A tyrosine on a helix near the target's C-terminus was the landmark of this site, touched by two of the binder's helices at once. The target was a two-component system response regulator from Rhodobacterales, or possibly one domain of it.

Target sequence: MPDCALTQDILIVEDNDDDFEAVERALTRQRQVANPIRRFRDGEEVWNYLTGNGKFSDTGVPRHPGLVLLDLNMPGIDGRQVLARIRSNHDLARIPVVIMTTSVDERDVEDCYAEGANTYLRKPVSWTEFSETVGQLYDYWFRFALRPK

The starting design, a helical minibinder of 93 residues: SEEEALIAYFVRIAKLALKFNKQFLKVFEKRIKEAKEAGDEKETEKLKERARTNLEVPGGFMAAMGERFGEKSPAMRENVETQKRLEEQAAAL

That tyrosine was the target's Tyr140, with Trp141 and Phe144 nearby. A second patch on the target surrounded Tyr113 and Ala114, bordered by the acidic Glu110, Asp111 and Glu115. Each mutant carried one or two swaps in the binder and was compared with the working design, meaning the best variant up to that point. All structures and binding changes were computed predictions, not experimental observations.

## Mutant 1: Leu6Phe

The binder's Leu6, in helix 1, had no lasting contact with the target. With Leu6Phe installed, the design was predicted to be an equivalent binder, and the swap was not kept. The phenylalanine found no steady partner either, so its larger hydrophobic surface probably went unused.

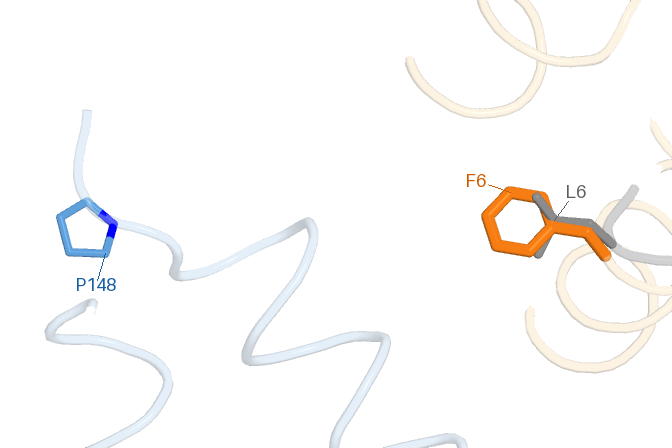
Leu6Phe near the target's Pro148, with the old side chain in gray, the new one in orange and the target in blue. Throughout, dashed lines are the polar contacts of just the one model drawn; a bond that most other predictions lack is treated as absent in the text.

## Mutant 2: Arg31Met

The binder's Arg31, in helix 1, formed a salt bridge with the target's Asp111 and lay against Ala114. In the prediction, Arg31Met seemed to hurt binding, and the arginine stayed. The mutant could not be placed reliably on the target. Methionine is long and flexible but uncharged, so the loss of a positive charge beside the acidic patch was a likely cause.

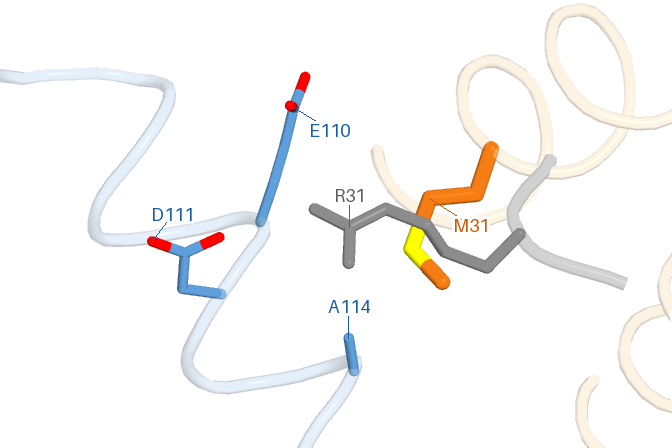
Arg31Met with the target's Glu110, Asp111 and Ala114.

## Mutant 3: Arg50Gln + Arg68Thr

Both swaps lay in binder helix 2. Arg50 hydrogen-bonded to the target's backbone at Ala114 and Glu115 and rested against Glu115 and Gly116, while Arg68 only grazed the target's Arg147 and Pro148. Predicted binding after the pair was reduced, and both were dropped. No dependable bound structure emerged. Glutamine may have been too short to replace Arg50, although the effects of the two swaps could not be separated.

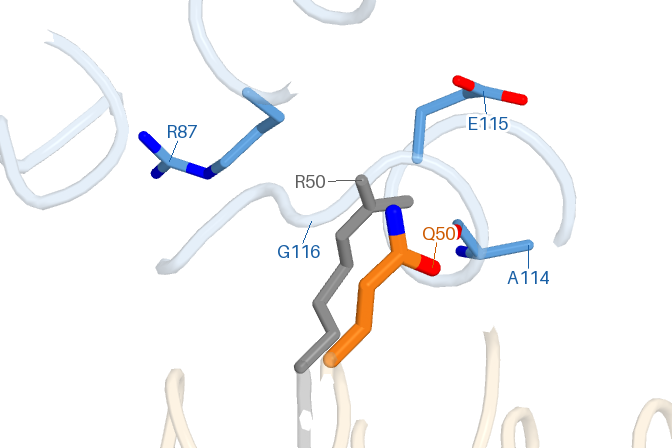
Arg50Gln with the target's Arg87, Ala114, Glu115 and Gly116.

## Mutant 4: Arg50Ile + Ala64Lys

The binder's backbone-binding Arg50 was changed again, now with Ala64, which touched the target's Phe144 from further along helix 2. Computed affinity decreased relative to the working design, which was retained. The mutant's placement was uncertain. An isoleucine side chain cannot donate hydrogen bonds, and lysine brought bulk and charge to a small nonpolar contact, so either could have been responsible.

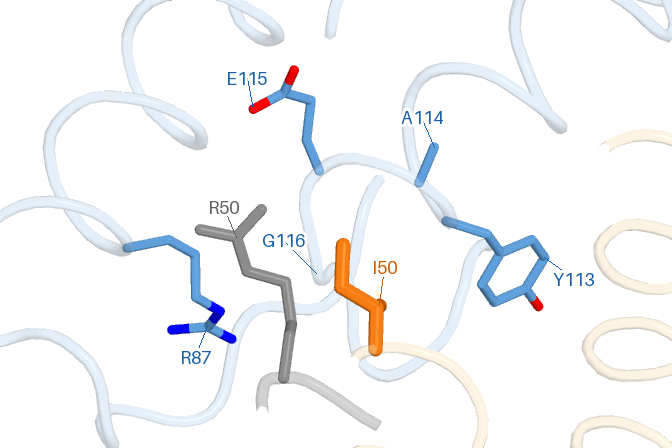
Arg50Ile with the target's Arg87 and Tyr113 through Gly116.

## Mutant 5: Phe10Asp + Val27Gln

In binder helix 1, Phe10 had no steady partner, whereas Val27 sat against the target's Glu110, Tyr113 and Ala114. With both swaps installed, the design was modelled as an inferior binder and was set aside. Its contacts could not be assigned with confidence. Both swaps made a hydrophobic position polar, which might have disturbed the interface or the binder's own fold.

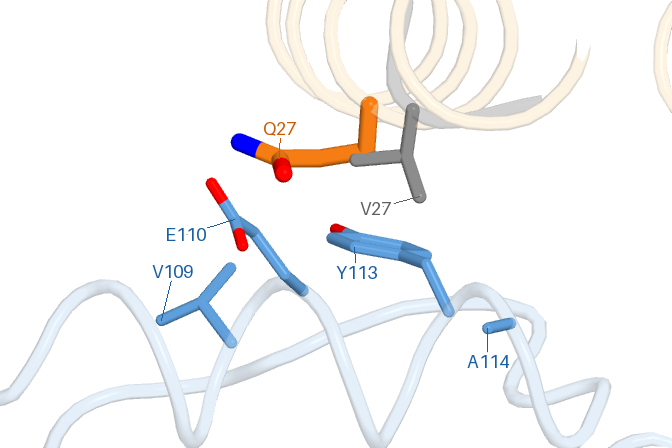
Val27Gln with the target's Val109, Glu110, Tyr113 and Ala114.

## Mutant 6: Glu49Asp

Glu49, in binder helix 2, did not consistently touch the target. Glu49Asp looked neutral for predicted binding and was not adopted. The aspartate also stayed out of contact, and shortening an unengaged side chain while keeping its charge presumably changed little.

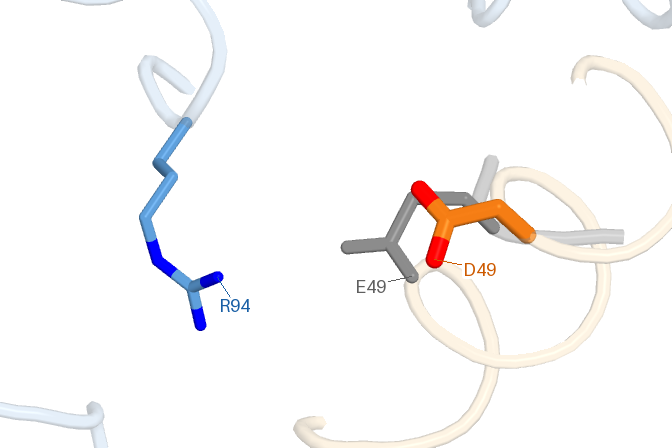
Glu49Asp with the target's Arg94.

## Mutant 7: Arg50Tyr + Ala64Tyr

Tyrosines replaced two helix 2 residues: Arg50, which held the target's backbone at Ala114 and Glu115, and Ala64, which met the target's Phe144. Binding was expected to be weaker afterward, so neither was carried forward. There was no trustworthy complex to inspect. The rings may have fitted poorly, but every mutant lacking Arg50 had lost ground, which pointed to the arginine without isolating it.

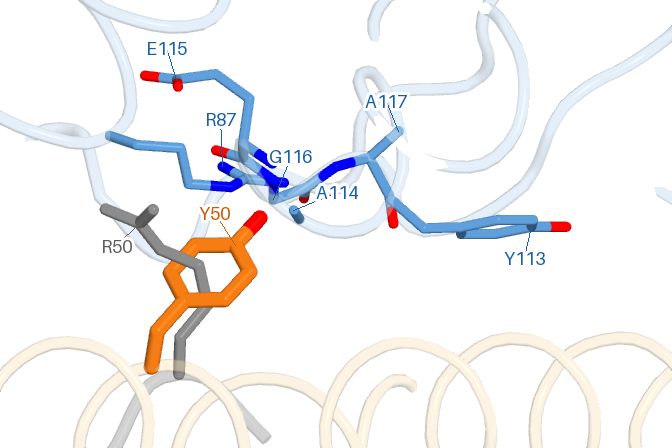
Arg50Tyr, laid onto the earlier design's pose, with the target's Arg87 and Tyr113 through Ala117.

## Mutant 8: Ile13Val + Val27Ala

Two helix 1 side chains were trimmed. Ile13 had touched the target's Gln136 and Tyr140, and Val27 the target's Glu110, Tyr113 and Ala114. Predicted affinity was maintained, and the working design stood. Val13 kept both partners, Ala27 lost Ala114, and the binder's Arg50 lost its hydrogen bond to that same residue. Either both swaps mattered little or their effects offset each other.

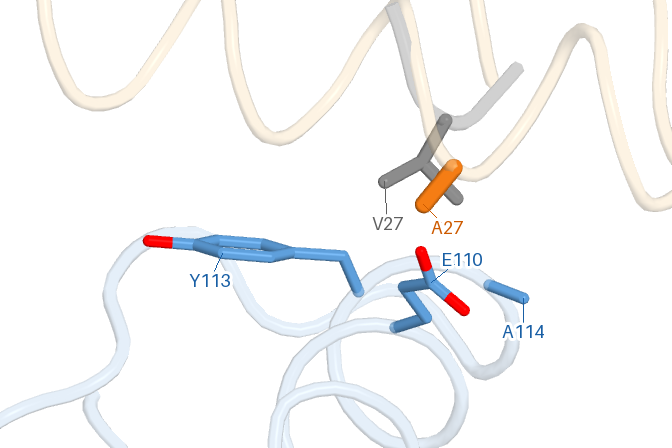
Val27Ala with the target's Glu110, Tyr113 and Ala114.

## Mutant 9: Arg68Met

Arg68, in binder helix 2, just brushed the target's Arg147 and Pro148. With Arg68Met in place, the design was computed to bind about as well, and the swap was left behind. Methionine made no lasting contact, suggesting that the arginine's glancing touch had contributed little.

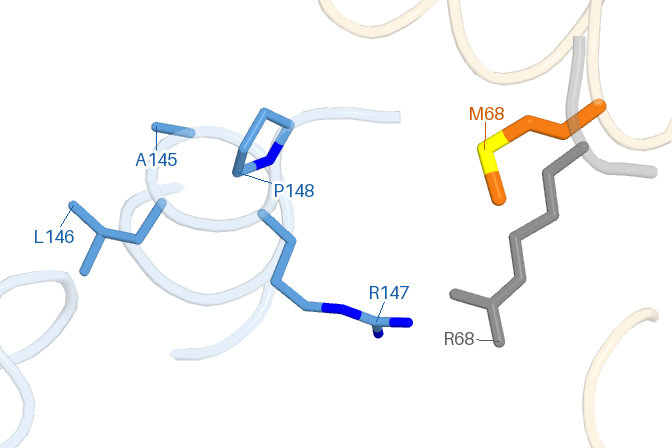
Arg68Met with the target's Ala145, Leu146, Arg147 and Pro148.

## Mutant 10: Ala91Glu

Ala91 lay in binder helix 3, away from the target. Ala91Glu seemed to make no difference to modelled binding and was not kept. The glutamate was likewise out of reach, the probable reason. Elsewhere, the binder's Arg50 lost its hydrogen bond to the target's Glu115 and its contact with Gly116, at no evident cost.

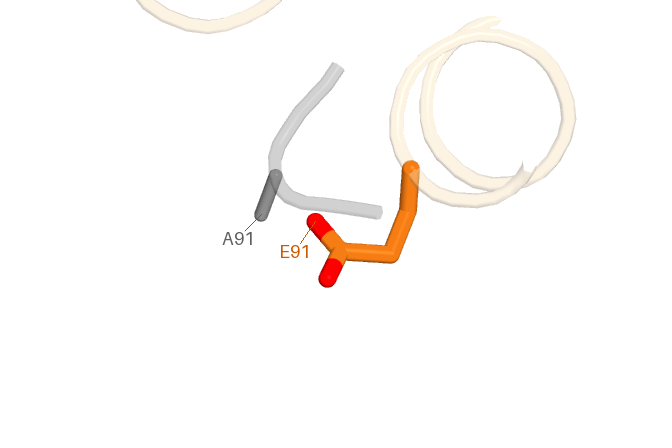
Ala91Glu, with no target residue near enough to be drawn.

## Mutant 11: Leu6Ile

The binder's Leu6, without a steady partner in helix 1, was exchanged for its beta-branched isomer. Predicted binding was essentially unchanged, and leucine remained. Isoleucine did not engage the target either, although the binder's Phe10 picked up a contact with the target's Arg143. Position 6 appeared indifferent among the hydrophobic residues tried.

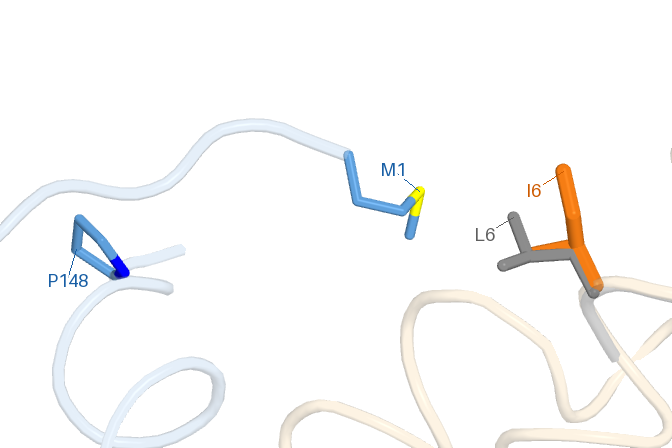
Leu6Ile with the target's Met1 and Pro148.

## Mutant 12: Phe24Ala

The ring of Phe24, in binder helix 1, leaned on the target's Tyr113. Following Phe24Ala, computed affinity increased, and this mutant became the working design. Alanine still touched Tyr113, so the contact had not required a ring. A methyl group may have let the helix settle more comfortably against the bulky tyrosine, though the contacts alone did not explain the gain.

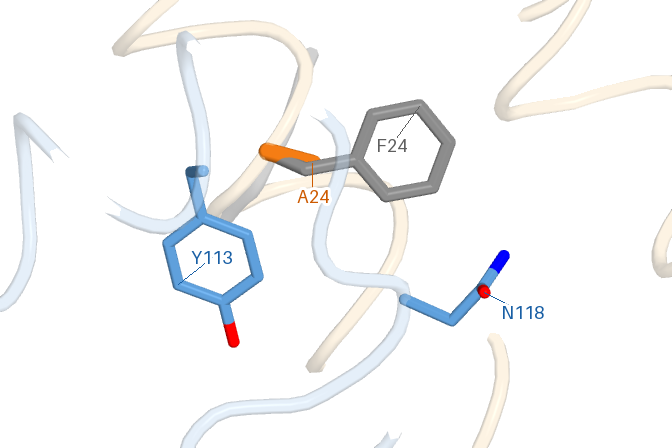
Phe24Ala with the target's Tyr113 and Asn118.

## Mutant 13: Lys30Ile

Lys30, in binder helix 1, lay against the target's Glu110 and formed a salt bridge with it. With Lys30Ile installed, the prediction was for a comparable binder, and lysine was retained. Isoleucine lost hold of Glu110, while the binder's Leu16 and Leu47 gained contacts with the target's Leu137 and Ala114, respectively. These may have compensated, or the bridge may have been worth little, as is common for ion pairs exposed to water.

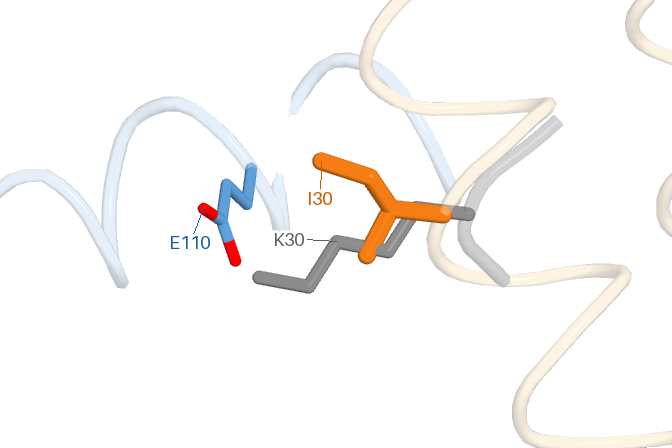
Lys30Ile with the target's Glu110.

## Mutant 14: Ile13Val

Ile13, resting on the target's Gln136 and Tyr140 from helix 1, was now shortened on its own. The swap appeared to help predicted binding and joined Phe24Ala in the working design. Valine kept both partners, and the binder's Tyr9 and Phe69 newly reached the target's Gln136 and Phe144, respectively. The smaller side chain perhaps allowed a closer fit around it. In mutant 8, the accompanying Val27Ala or the presence of Phe24 could have masked that benefit.

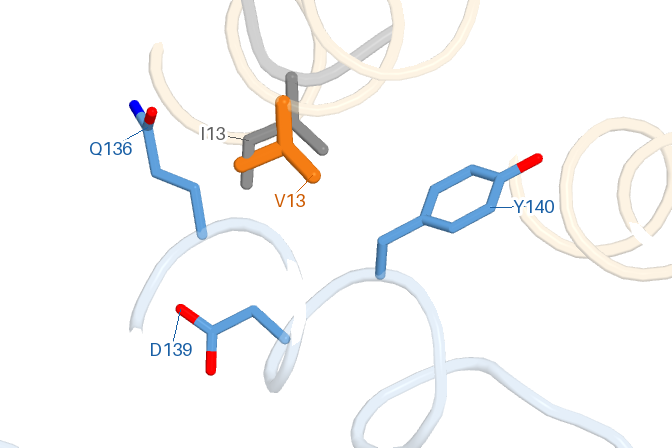
Ile13Val with the target's Gln136, Asp139 and Tyr140.

## Mutant 15: Ala24Lys + Arg31Pro

In helix 1 of the working design, Ala24 touched the target's Tyr113, and Arg31 formed salt bridges with the target's Glu110 and Asp111. Modelled binding after these swaps was greatly reduced, and both were discarded.

Lys24 kept Tyr113 and added a hydrogen bond to the backbone of the target's Asn118. Pro31, however, made no steady contact, and the binder's Lys30 also lost its bridge to Glu110. Proline removed a charge and tends to distort helices, so it was the likelier cause, in line with Arg31Met. A cost from renewed bulk at position 24 could not be excluded.

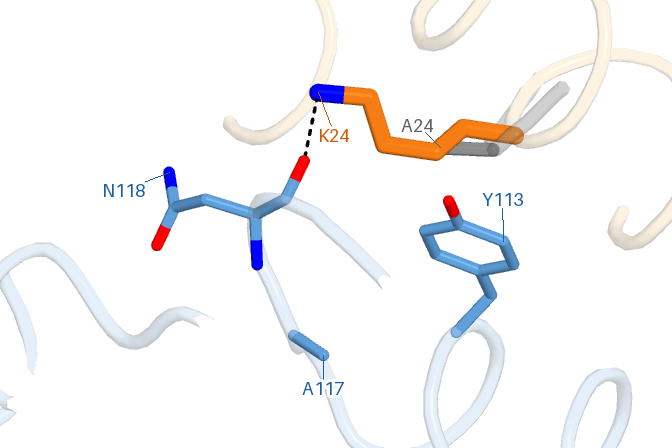
Ala24Lys with the target's Tyr113, Ala117 and Asn118.

## Mutant 16: Gly60Glu + Phe61Pro

In binder helix 2, Gly60 had no lasting contact, while Phe61 lay against the target's Tyr140, Trp141 and Ala145. Predicted affinity increased greatly over the working design, and both swaps were carried forward.

Glu60 formed a salt bridge with the target's Arg94, and Pro61 kept Tyr140 and Trp141 while giving up Ala145. The binder's Arg31 and Arg50 also regained contacts with the target's Ala114. The new charge pair may have helped, as may the compact proline ring, which often sits well against aromatic side chains. Neither swap was tried alone, so the credit belonged to the pair.

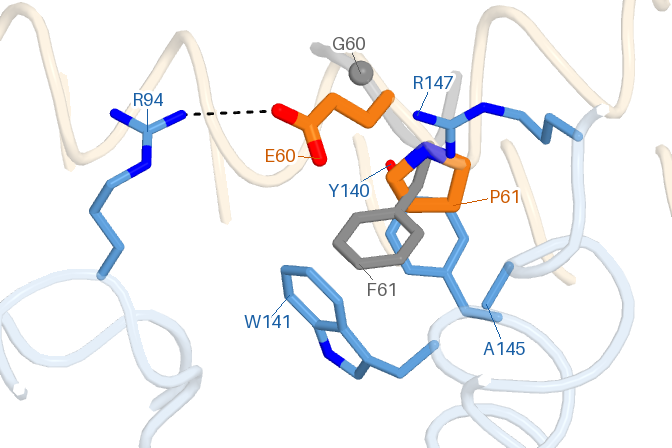
Gly60Glu + Phe61Pro with the target's Arg94, Tyr140, Trp141, Ala145 and Arg147.

## Mutant 17: Val27Asn

Val27, in binder helix 1, still met the target's Glu110, Tyr113 and Ala114. With Val27Asn installed, the design was expected to bind about equally, and valine stayed. Asparagine kept Glu110 and Tyr113 but not Ala114, which the binder's Leu47 now touched. Position 27 evidently tolerated a small polar residue, so polarity there was not enough to explain mutant 5.

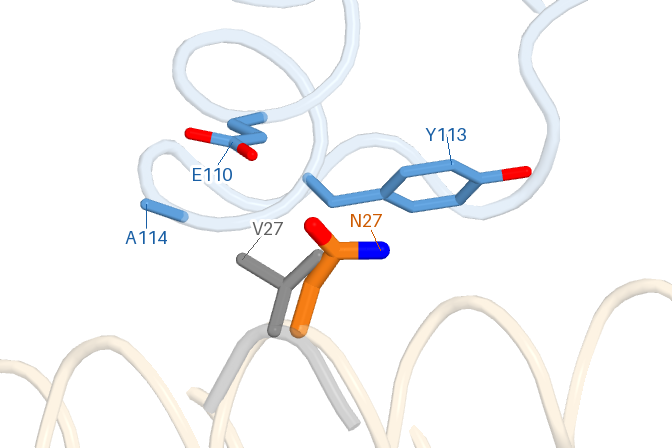
Val27Asn with the target's Glu110, Tyr113 and Ala114.

## Mutant 18: Val27Ala + Arg31Lys

Both of these helix 1 residues touched the target's Glu110 and Ala114. Val27 also met Tyr113, and Arg31 bridged to Glu110 and Asp111. The pair seemed neutral for computed binding and was not adopted. Ala27 touched only Glu110, while Lys31 kept the bridge to Asp111 but not the one to Glu110. Set beside the methionine and proline mutants, this suggested that a positive charge reaching Asp111 was what mattered at binder position 31.

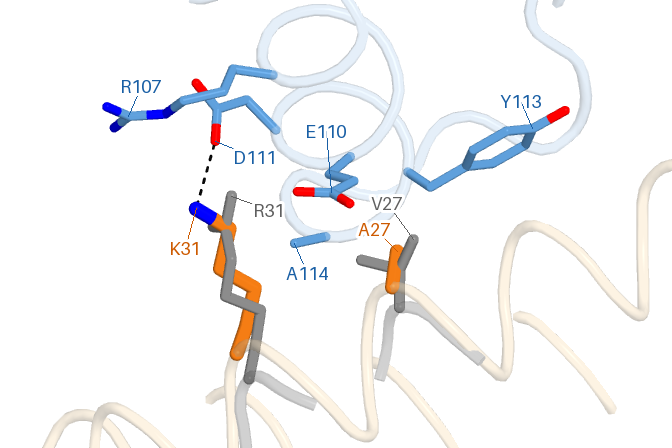
Val27Ala + Arg31Lys with the target's Arg107, Glu110, Asp111, Tyr113 and Ala114.

## What the predictions favored

The best design of the series was mutant 16, which carried Ile13Val + Phe24Ala + Gly60Glu + Phe61Pro. It was predicted to bind far better than the starting design, and its interface was modelled with confidence.

Final sequence: SEEEALIAYFVRVAKLALKFNKQALKVFEKRIKEAKEAGDEKETEKLKERARTNLEVPGEPMAAMGERFGEKSPAMRENVETQKRLEEQAAAL

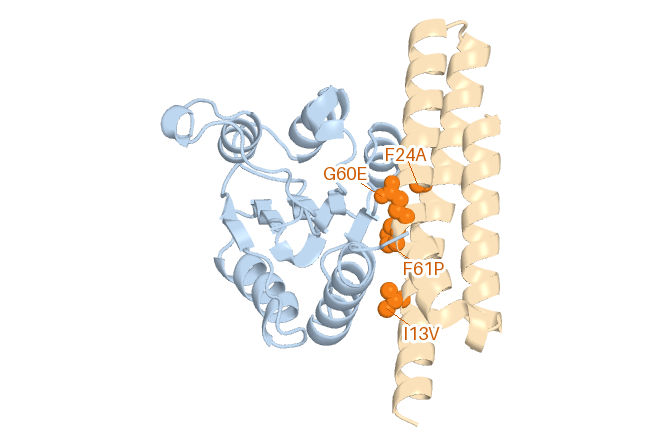
The whole final complex, with the target in pale blue, the binder in pale orange and the side chains that differ from the start as orange spheres.

The predictions favored nonpolar cover over the target's aromatic residues, with compact side chains at several close contacts. The target's Tyr140 was surrounded by the binder's Val13, Ala17, Pro58, Pro61, Met62 and Met65, and its Phe144 by the binder's Phe10, Ala64, Met65, Arg68 and Phe69. Against the target's Tyr113, alanine was preferred to phenylalanine at binder position 24. The binder's Tyr9 and Gln23 supplied hydrogen bonds and Phe20 added hydrophobic contact, though none of these was varied.

Around that core, the predictions favored complementary charges. The binder did best with arginine or lysine at position 31 facing the target's Asp111, and probably needed arginine at position 50 to reach the target's backbone at Ala114 and Glu115. The target's Arg94 was met by the binder's Glu56 and Glu60, the latter supported only in combination with Pro61.

The swaps tried alone at binder positions 6, 27, 30, 49, 68 and 91 made little predicted difference. The changes to avoid were removing the positive charge at 31, restoring the large ring at 24 and, on the evidence of paired swaps only, replacing Arg50, enlarging Ala64 or combining Asp10 with Gln27. Proline had to be judged by its site: it belonged to a strongly disfavored pair when it displaced the salt-bridging Arg31, and to a strongly favored one when it faced the target's Tyr140 and Trp141.